# Mutating a minibinder against chemotaxis protein CheZ

Target, bacterial chemotaxis protein CheZ: MDSFMPIERTFQDLSTQLRKLHDTFLALRLTVVEDKPLKGDAALVDQLEDSILDQMGLLDEGRKAAEGALKAVGHPLDLSRARLALTICQERFHGIEQQFTADLVSYEKLKDLASLGARGGEWRMWANSVKQGIEQCRQPLDDASKALAACWQEIAERVGMTSISVQATNIGQKIVTEAAEAKDMVGEGIT

Starting minibinder: MMSPEERIRYGRKYYLAELFLGLGLPPPFDLDDPPDSDDAYDDFSWEELRALRRAYRAARARR

Co-folded model of the target and the binder:
Amino acid sequence: MDSFMPIERTFQDLSTQLRKLHDTFLALRLTVVEDKPLKGDAALVDQLEDSILDQMGLLDEGRKAAEGALKAVGHPLDLSRARLALTICQERFHGIEQQFTADLVSYEKLKDLASLGARGGEWRMWANSVKQGIEQCRQPLDDASKALAACWQEIAERVGMTSISVQATNIGQKIVTEAAEAKDMVGEGIT
Amino acid sequence: MMSPEERIRYGRKYYLAELFLGLGLPPPFDLDDPPDSDDAYDDFSWEELRALRRAYRAARARR
């Protein structure tokens, strides 16, 4: 359970940074509305906004998967479900990282276009702020990856502790294993 | 000139108004006298804003 506290903290940190990024982007978007020459770039701006919102969706899916992992490491331990949930969480964070990389390429294109408007300096200032916001999300994302690795390690240690334990849990695991083996020998699985 | 914080608040209100108007719905605040607070924007969860944005884009694509 303690290893899952860092995951929740990193989710909150990343969510906070993505909300700030979206806010900063909405301020940038006003420059397109206020400057007619920049309105020609609205489709690219809309595409980048959709990317930020997609990253929030990926984070929400990752958060739900982490909640499933927390339940799966409860009593009784469901190792199969825990591993699946952590894998889904890892895939969602990787997706966010990939989208940040693509977003930075798109912002270089927007920087080149910003010279067209009467408010080009203002556009570049907010575009740079959005780029900095994307870069500021990297640390929470790295922290989330480390917290995920710690959750994998905790699960491995719990399995090892269960296998090595000399207490009722260790005896209970042996009894369950031996019952499963005996069931296989008589040819019928317990559902 | 707006401070950066004021511009962010204005950007939020403009965005929400654009979403609702693009969907053919009245915005959740008075466009001619928008409140200083972010209460209307803060009433929407992130999931709701994402859903509104998706519906907005779908509506624009059909035009």
């Amino acid at each position: 359970m303690d290893s899952f506290m860092p995951i929740e903290r990193t989710f909150q940190d990343l969510s906070t940074q993505l909300r700030k990024l979206h806010d900063t982007f909405l301020a940038l978007r006003l420059t397109v509305v206020e400057d007619k020459p920049l309105k020609g770039d609205a489709a690219l701006v809309d595409q980048l906004e959709d990317s930020i919102l997609d990253q929030m969706g990926l984070l929400d899916e990752g958060r739900k998967a982490a909640e499933g992992a927390l339940k799966a490491v409860g009593h009784p331990l469901d190792l199969s479900r825990a591993r699946l949930a952590l894998t889904i969480c890892q895939e969602r964070f990787h997706g966010i990282e990939q989208q940040f990389t693509a977003d930075l390429v798109s912002y270089e294109k927007l920087k080149d276009l910003a010279s067209l408007g009467a408010r080009g300096g203002e556009w570049r200032m907010w575009a740079n702020s959005v780029k900095q916001g994307i870069e500021q999300c990297r640390q929470p994302l790295d922290d989330a990856s480390k917290a995920l690795a710690a959750c994998w390690q905790e699960i491995a240690e719990r399995v090892g502790m269960t296998s090595i334990s000399v207490q009722a849990t260790n005896i209970g695991q042996k009894i369950v294993t031996e019952a499963a083996e005996a069931k296989d020998m008589v040819g019928e699985g317990i559902t | 000139m707006m401070s950066p914080e004021e511009r962010i608040r204005y950007g939020r209100k403009y965005y929400l108004a654009e979403l609702f108007l693009g969907l053919g719905l009245p915005p959740p605040f008075d466009l001619d006298d928008p409140p200083d607070s972010d209460d209307a924007y803060d009433d929407f969860s992130w999931e709701e804003l994402r859903a509104l944005r998706r519906a907005y884009r779908a509506a624009r694509a059909r035009r």

All structures and binding changes described here are computational predictions, not experimental observations.

## Round 1: Gly11Ile

Gly11Ile was predicted to weaken binding sharply. Gly11, in the binder's first helix, only grazed target Leu26 and Leu30, and with isoleucine the complex could not be modelled with confidence. A bulky, branched side chain probably did not fit where the helices came so close. The starting design remained the baseline.

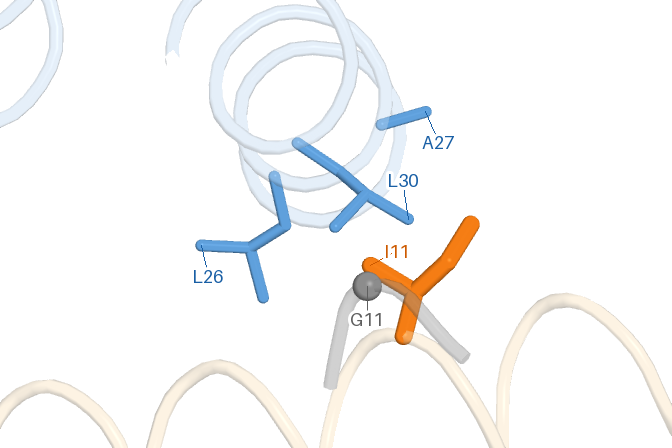
Gly11Ile near target Leu26, Ala27 and Leu30, with the old side chain gray, the new one orange and target residues blue. Only one of the repeated predictions is pictured each time, with dashes for its possible hydrogen bonds; the text goes by what most predictions agree on, which may be fewer bonds.

## Round 2: Arg60His

Arg60His left predicted binding essentially unchanged. Arg60, in the second helix, had formed a salt bridge with target Asp46 while lying near the positive target Arg29. Histidine made no lasting contact, so the loss of an attraction may have been offset by relief of a repulsion. The mutation was not kept.

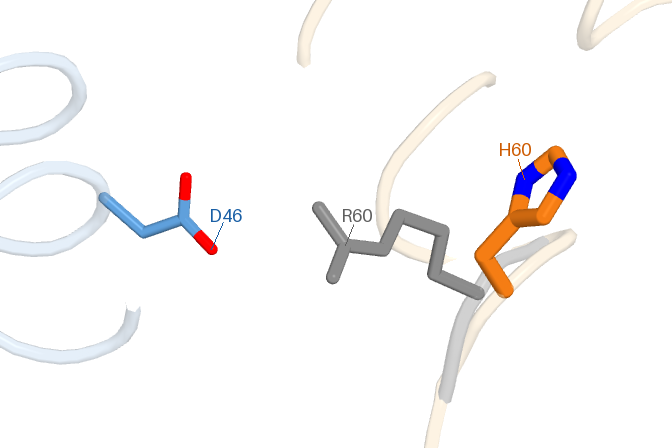
Arg60His beside target Asp46.

## Round 3: Arg7Ser/Glu18Gln/Arg57Asn/Arg60Tyr

With Arg7Ser/Glu18Gln/Arg57Asn/Arg60Tyr, predicted affinity was much lower. Binder Arg7 had lain against target Ala27, Leu30 and Trp126, hydrogen-bonded to Thr31 and the Ala27 backbone, and paired with Glu34 and Glu122. Serine retained only Trp126.

At binder positions 18 and 57, salt bridges to target Arg29 and Asp50 became hydrogen bonds, while Tyr60 lost hold of the target. Removing so much charge pairing was plausibly costly, although no single mutation could be blamed.

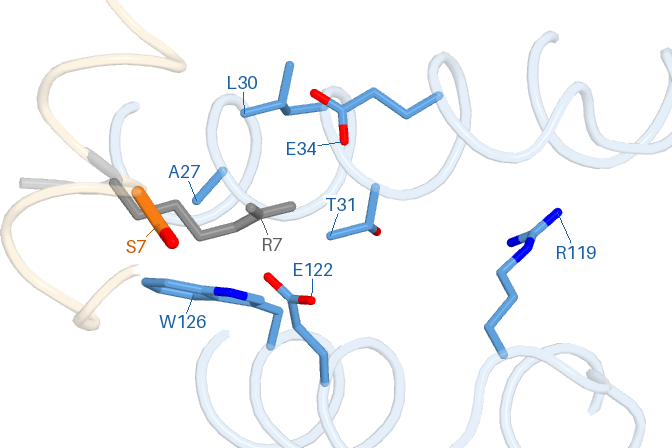
Arg7Ser with target Ala27, Leu30, Thr31, Glu34 and Trp126.

## Round 4: Arg50Ile

Arg50Ile made no appreciable difference to predicted binding. Arg50, in the second helix, had rested against target Leu53 and Gly57 and hydrogen-bonded to the Leu53 backbone. Isoleucine touched target Met56 instead, and this nonpolar contact may have compensated. The baseline kept its arginine.

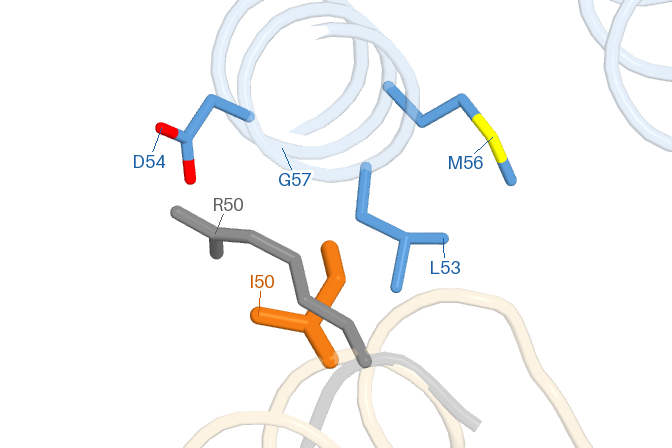
Arg50Ile with target Leu53, Asp54, Met56 and Gly57.

## Round 5: Glu47Thr

Glu47Thr improved predicted binding. Glu47, early in the second helix, had paired with target Lys64 but sat near the similarly negative target Asp60. Threonine hydrogen-bonded to Asp60 through both side chain and backbone.

Turning a repulsive neighbor into a hydrogen-bond partner apparently outweighed the lost salt bridge. Elsewhere, binder Tyr15 shifted from target His22 toward Arg29 and Leu53. This design became the baseline.

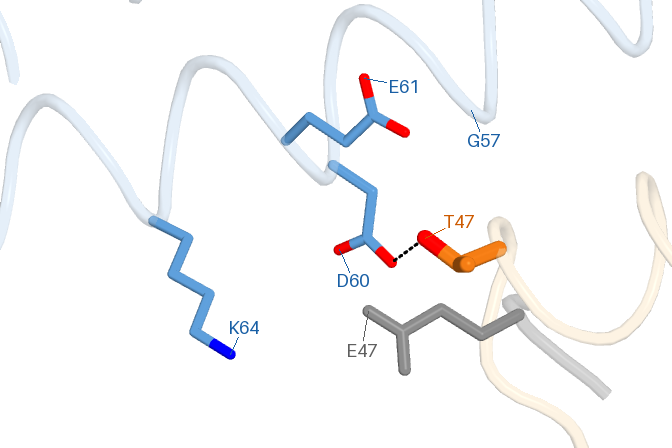
Glu47Thr with target Gly57, Asp60, Glu61 and Lys64.

## Round 6: Tyr41His

Predicted binding was reduced by Tyr41His. In the new baseline, Tyr41 reached from the binder's loop to cover target Arg19, His22 and Leu26, with a hydrogen bond to His22. The smaller histidine ring merely brushed these residues, suggesting that it lacked the necessary reach. Binder Trp46 also lost contact with target Ser15 and Leu18.

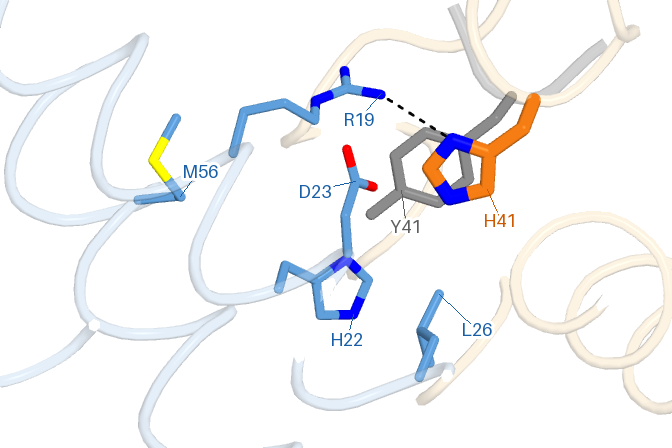
Tyr41His with target Arg19, His22, Asp23 and Leu26.

## Round 7: Tyr41Arg

Tyr41Arg was predicted to impair binding severely. Arginine kept the hydrogen bond to target His22 and added a salt bridge to Asp23, but it gave up the ring's packing and brought positive charge near target Arg19. Binder Tyr14 also slipped off target Leu30. In this setting, the new ion pair apparently could not cover those costs.

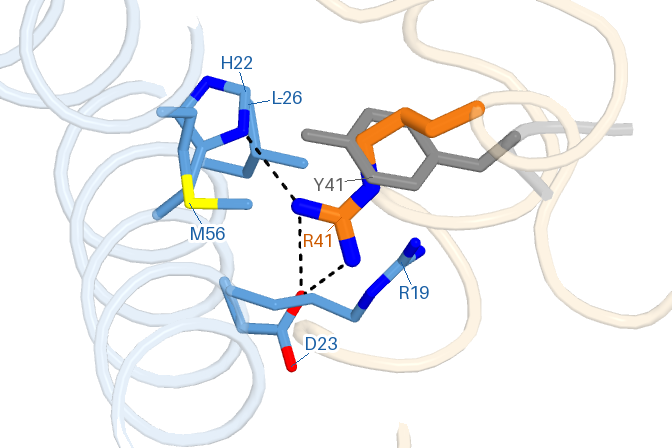
Tyr41Arg with target Arg19, His22, Asp23 and Leu26.

## Round 8: Tyr41Gln

Predicted affinity was also far lower with Tyr41Gln. Glutamine maintained none of tyrosine's contacts, and binder Trp46 again left target Ser15 and Leu18. A flexible, neutral side chain seemed a poor substitute for the ring, so Tyr41 stayed.

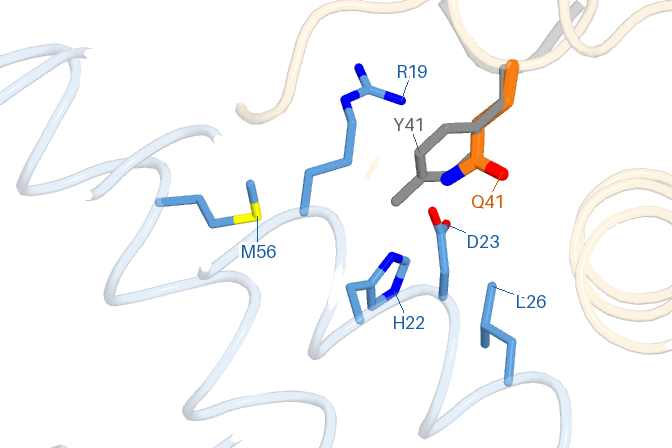
Tyr41Gln with target Arg19, His22, Asp23 and Leu26.

## Round 9: Tyr10Trp/Glu18Met/Leu49Phe/Arg53Glu

Tyr10Trp/Glu18Met/Leu49Phe/Arg53Glu greatly reduced predicted binding. No reliable arrangement of the complex emerged, so only the old contacts offered clues.

Binder Arg53 had paired with target Asp46 and Asp50, where glutamate would probably be repelled. Methionine could not preserve Glu18's salt bridge to target Arg29. Binder positions 10 and 49 received larger side chains beside target Leu30 and Leu53, respectively. Any of these changes could have contributed.

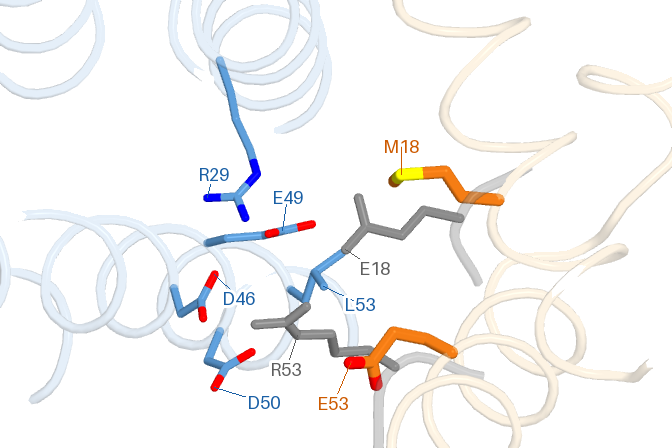
Arg53Glu and Glu18Met with target Arg29, Asp46, Glu49, Asp50 and Leu53.

## Round 10: Arg53His

Arg53His was predicted to weaken binding. Histidine kept the hydrogen bond to the backbone of target Asp46 and nestled against Asp46, Glu49, Asp50 and Leu53, but arginine's salt bridges disappeared. Because histidine is mostly neutral, the result suggested that this acidic patch favored a positive charge over packing alone.

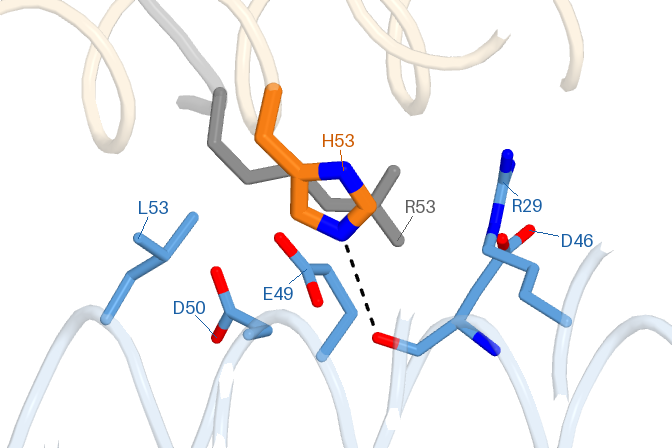
Arg53His with target Arg29, Asp46, Glu49, Asp50 and Leu53.

## Round 11: Gly11Ala/Tyr14Leu/Tyr41Arg/Leu49Ile

Gly11Ala/Tyr14Leu/Tyr41Arg/Leu49Ile lowered predicted affinity. Binder Ala11 settled against target Leu26 and Leu30, which glycine had only skimmed. Binder Leu14 kept target Leu30 but lost tyrosine's contact with Val33.

Binder Arg41 traded the ring's contacts for a salt bridge to target Asp23, and Ile49 remained marginal beside target Leu53. The drop was milder than with Tyr41Arg alone, hinting at compensation among the other mutations, but the baseline stood.

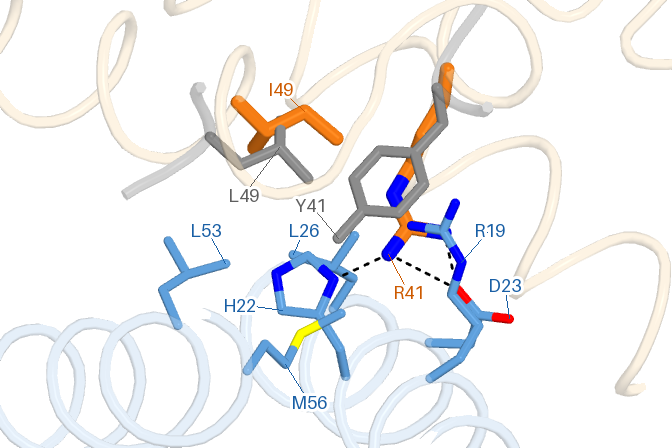
Tyr41Arg and Leu49Ile with target Arg19, His22, Asp23, Leu26 and Leu53.

## Round 12: Ile8Val/Tyr41Ile/Asp42His/Ser45Pro

Ile8Val/Tyr41Ile/Asp42His/Ser45Pro was predicted to impair binding heavily, and the binder's placement became uncertain. Valine shortened a first-helix side chain that had contacted target Asp23 and Trp126.

In the binder's loop, the mutations removed the Tyr41 ring and the Asp42 charge that had paired with target Arg19. Proline also restricted the backbone near target Asp60. These effects could not be separated.

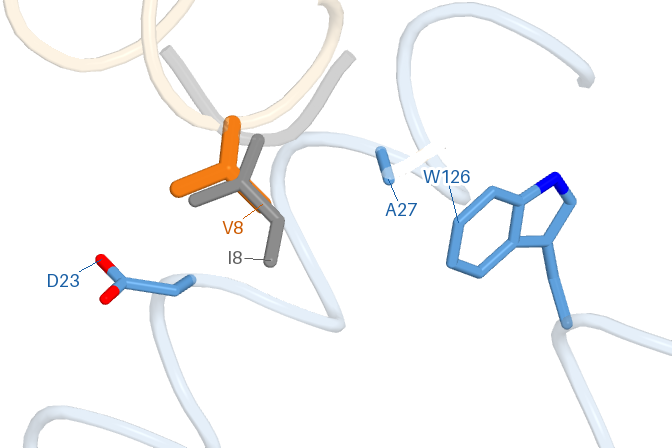
Ile8Val with target Asp23, Ala27 and Trp126.

## Round 13: Arg50Tyr

With Arg50Tyr, predicted binding was reduced. In this baseline, binder Arg50 lay along target Leu53, Asp54 and Gly57 and formed a salt bridge with Glu61. Tyrosine kept only Leu53 and Gly57, and binder Thr47 lost its backbone hydrogen bond to target Asp60.

Isoleucine had been tolerated here before Thr47 was introduced, so charge was not always essential. The ring may instead have disturbed the neighboring contact.

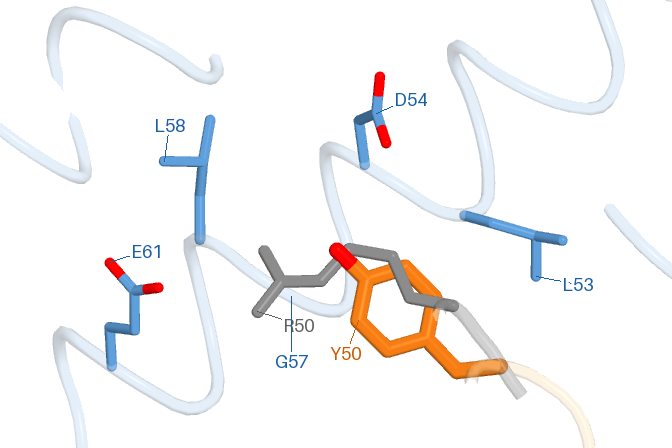
Arg50Tyr with target Leu53, Asp54, Gly57 and Glu61.

## Round 14: Tyr15Trp/Arg50Tyr/Arg53Gln/Arg57Lys

Predicted affinity fell steeply with Tyr15Trp/Arg50Tyr/Arg53Gln/Arg57Lys. Binder Trp15 kept a hydrogen bond to target Glu49 and gained His22 but lost Leu53. Binder Tyr50 and Gln53 touched only target Leu53, forfeiting their predecessors' salt bridges, while Lys57 paired with target Asp50 but no longer Asp46.

A weaker hold on the acidic surface was a plausible cause, though tryptophan's share remained unknown.

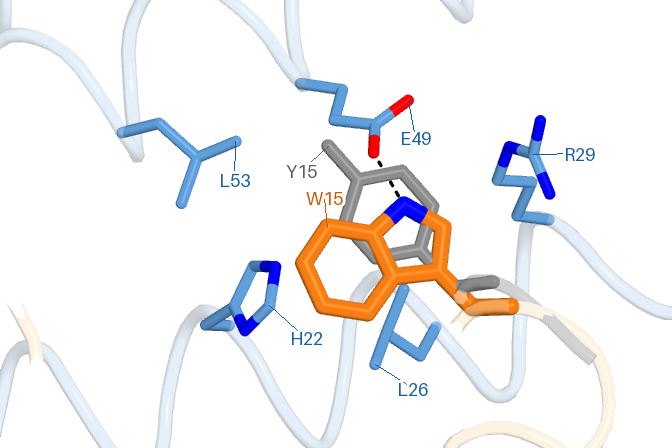
Tyr15Trp with target His22, Leu26, Arg29, Glu49 and Leu53.

## Round 15: Gly11Ala/Tyr15Phe/Tyr41Arg/Arg62Ala

Gly11Ala/Tyr15Phe/Tyr41Arg/Arg62Ala was predicted to strengthen binding. Binder Ala11 again fitted against target Leu26 and Leu30. Binder Phe15 gave up the hydrogen bond to target Glu49 and the contact with Arg29, lying instead against His22, Leu26, Glu49 and Leu53.

Binder Arg41 engaged target His22 and Asp23, and nearby Asp39 gained a salt bridge to target Arg19. Position 62 had no persistent contact before or after.

Tyr41Arg had been very unfavorable alone, so its surroundings mattered. Ala11 and Phe15 may have replaced the packing that Tyr41 supplied around target Leu26 and His22, although no mutation could be credited individually. All four entered the baseline.

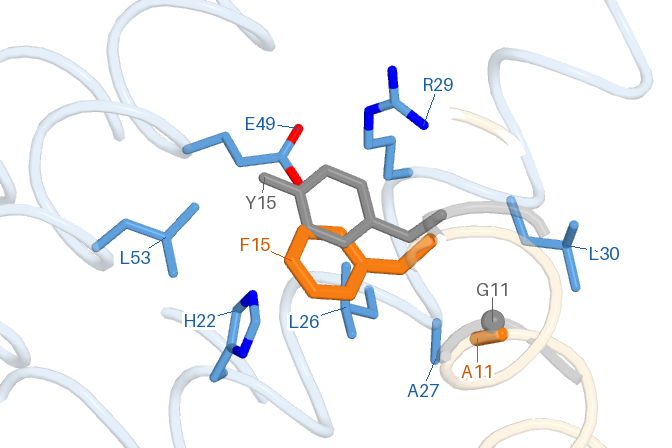
Tyr15Phe and Gly11Ala with target His22, Leu26, Leu30, Glu49 and Leu53.

## Round 16: Phe15Leu/Arg41Tyr/Arg54Met/Arg60Lys

Phe15Leu/Arg41Tyr/Arg54Met/Arg60Lys reduced predicted binding drastically. Binder Leu15 touched target Leu26 and Arg29 but lost His22, Glu49 and Leu53. The restored Tyr41 hydrogen-bonded to target His22 without regaining its earlier packing.

Salt bridges from binder positions 41, 54 and 60 to target Asp23, Asp54 and Asp46, respectively, all vanished. Losing aromatic packing and charge pairing together probably explained the decline, and the baseline was retained.

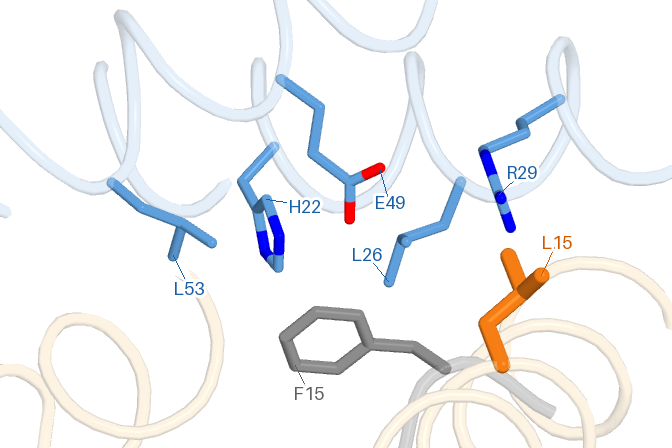
Phe15Leu with target His22, Leu26, Arg29, Glu49 and Leu53.

## The resulting design

The best design came from round 15 and carried Gly11Ala/Tyr15Phe/Tyr41Arg/Glu47Thr/Arg62Ala. Its interface was modelled with confidence, and its predicted affinity was far higher than that of the starting design.

Final sequence: MMSPEERIRYARKYFLAELFLGLGLPPPFDLDDPPDSDDARDDFSWTELRALRRAYRAARAAR

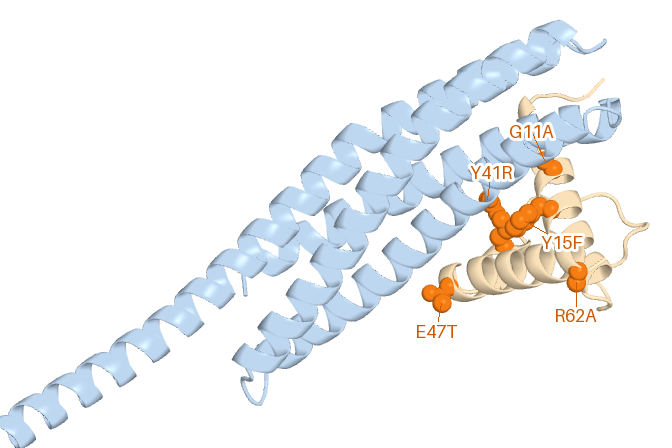
The final complex, with the target pale blue, the binder pale orange and side chains that differ from the start as orange spheres.

## What CheZ wants from a binder

The predictions favored close nonpolar packing around target Leu26, Leu30 and Leu53. The best design supplied a small alanine at binder position 11 and aromatic rings at 14 and 15. Binder Arg7 and Ile8 contacted target Trp126, and binder Trp46 covered target Leu18 and Met56, although none of these was tested alone.

Around this packing, the predictions favored matched charges. Binder Arg53 and Arg57 faced the acidic patch around target Asp46 and Asp50, while binder Glu18 and Asp42 met target Arg29 and Arg19. Position 47 favored a neutral hydrogen-bond donor facing target Asp60. Position 41 favored tyrosine among the single variants, with arginine part of a predicted gain only alongside Ala11, Phe15 and Ala62.

The changes to avoid, by these predictions, were branched bulk at binder position 11, an acid at 47, tyrosine at 50, loss of positive charge at 53, and replacement of Tyr41 without compensating changes nearby.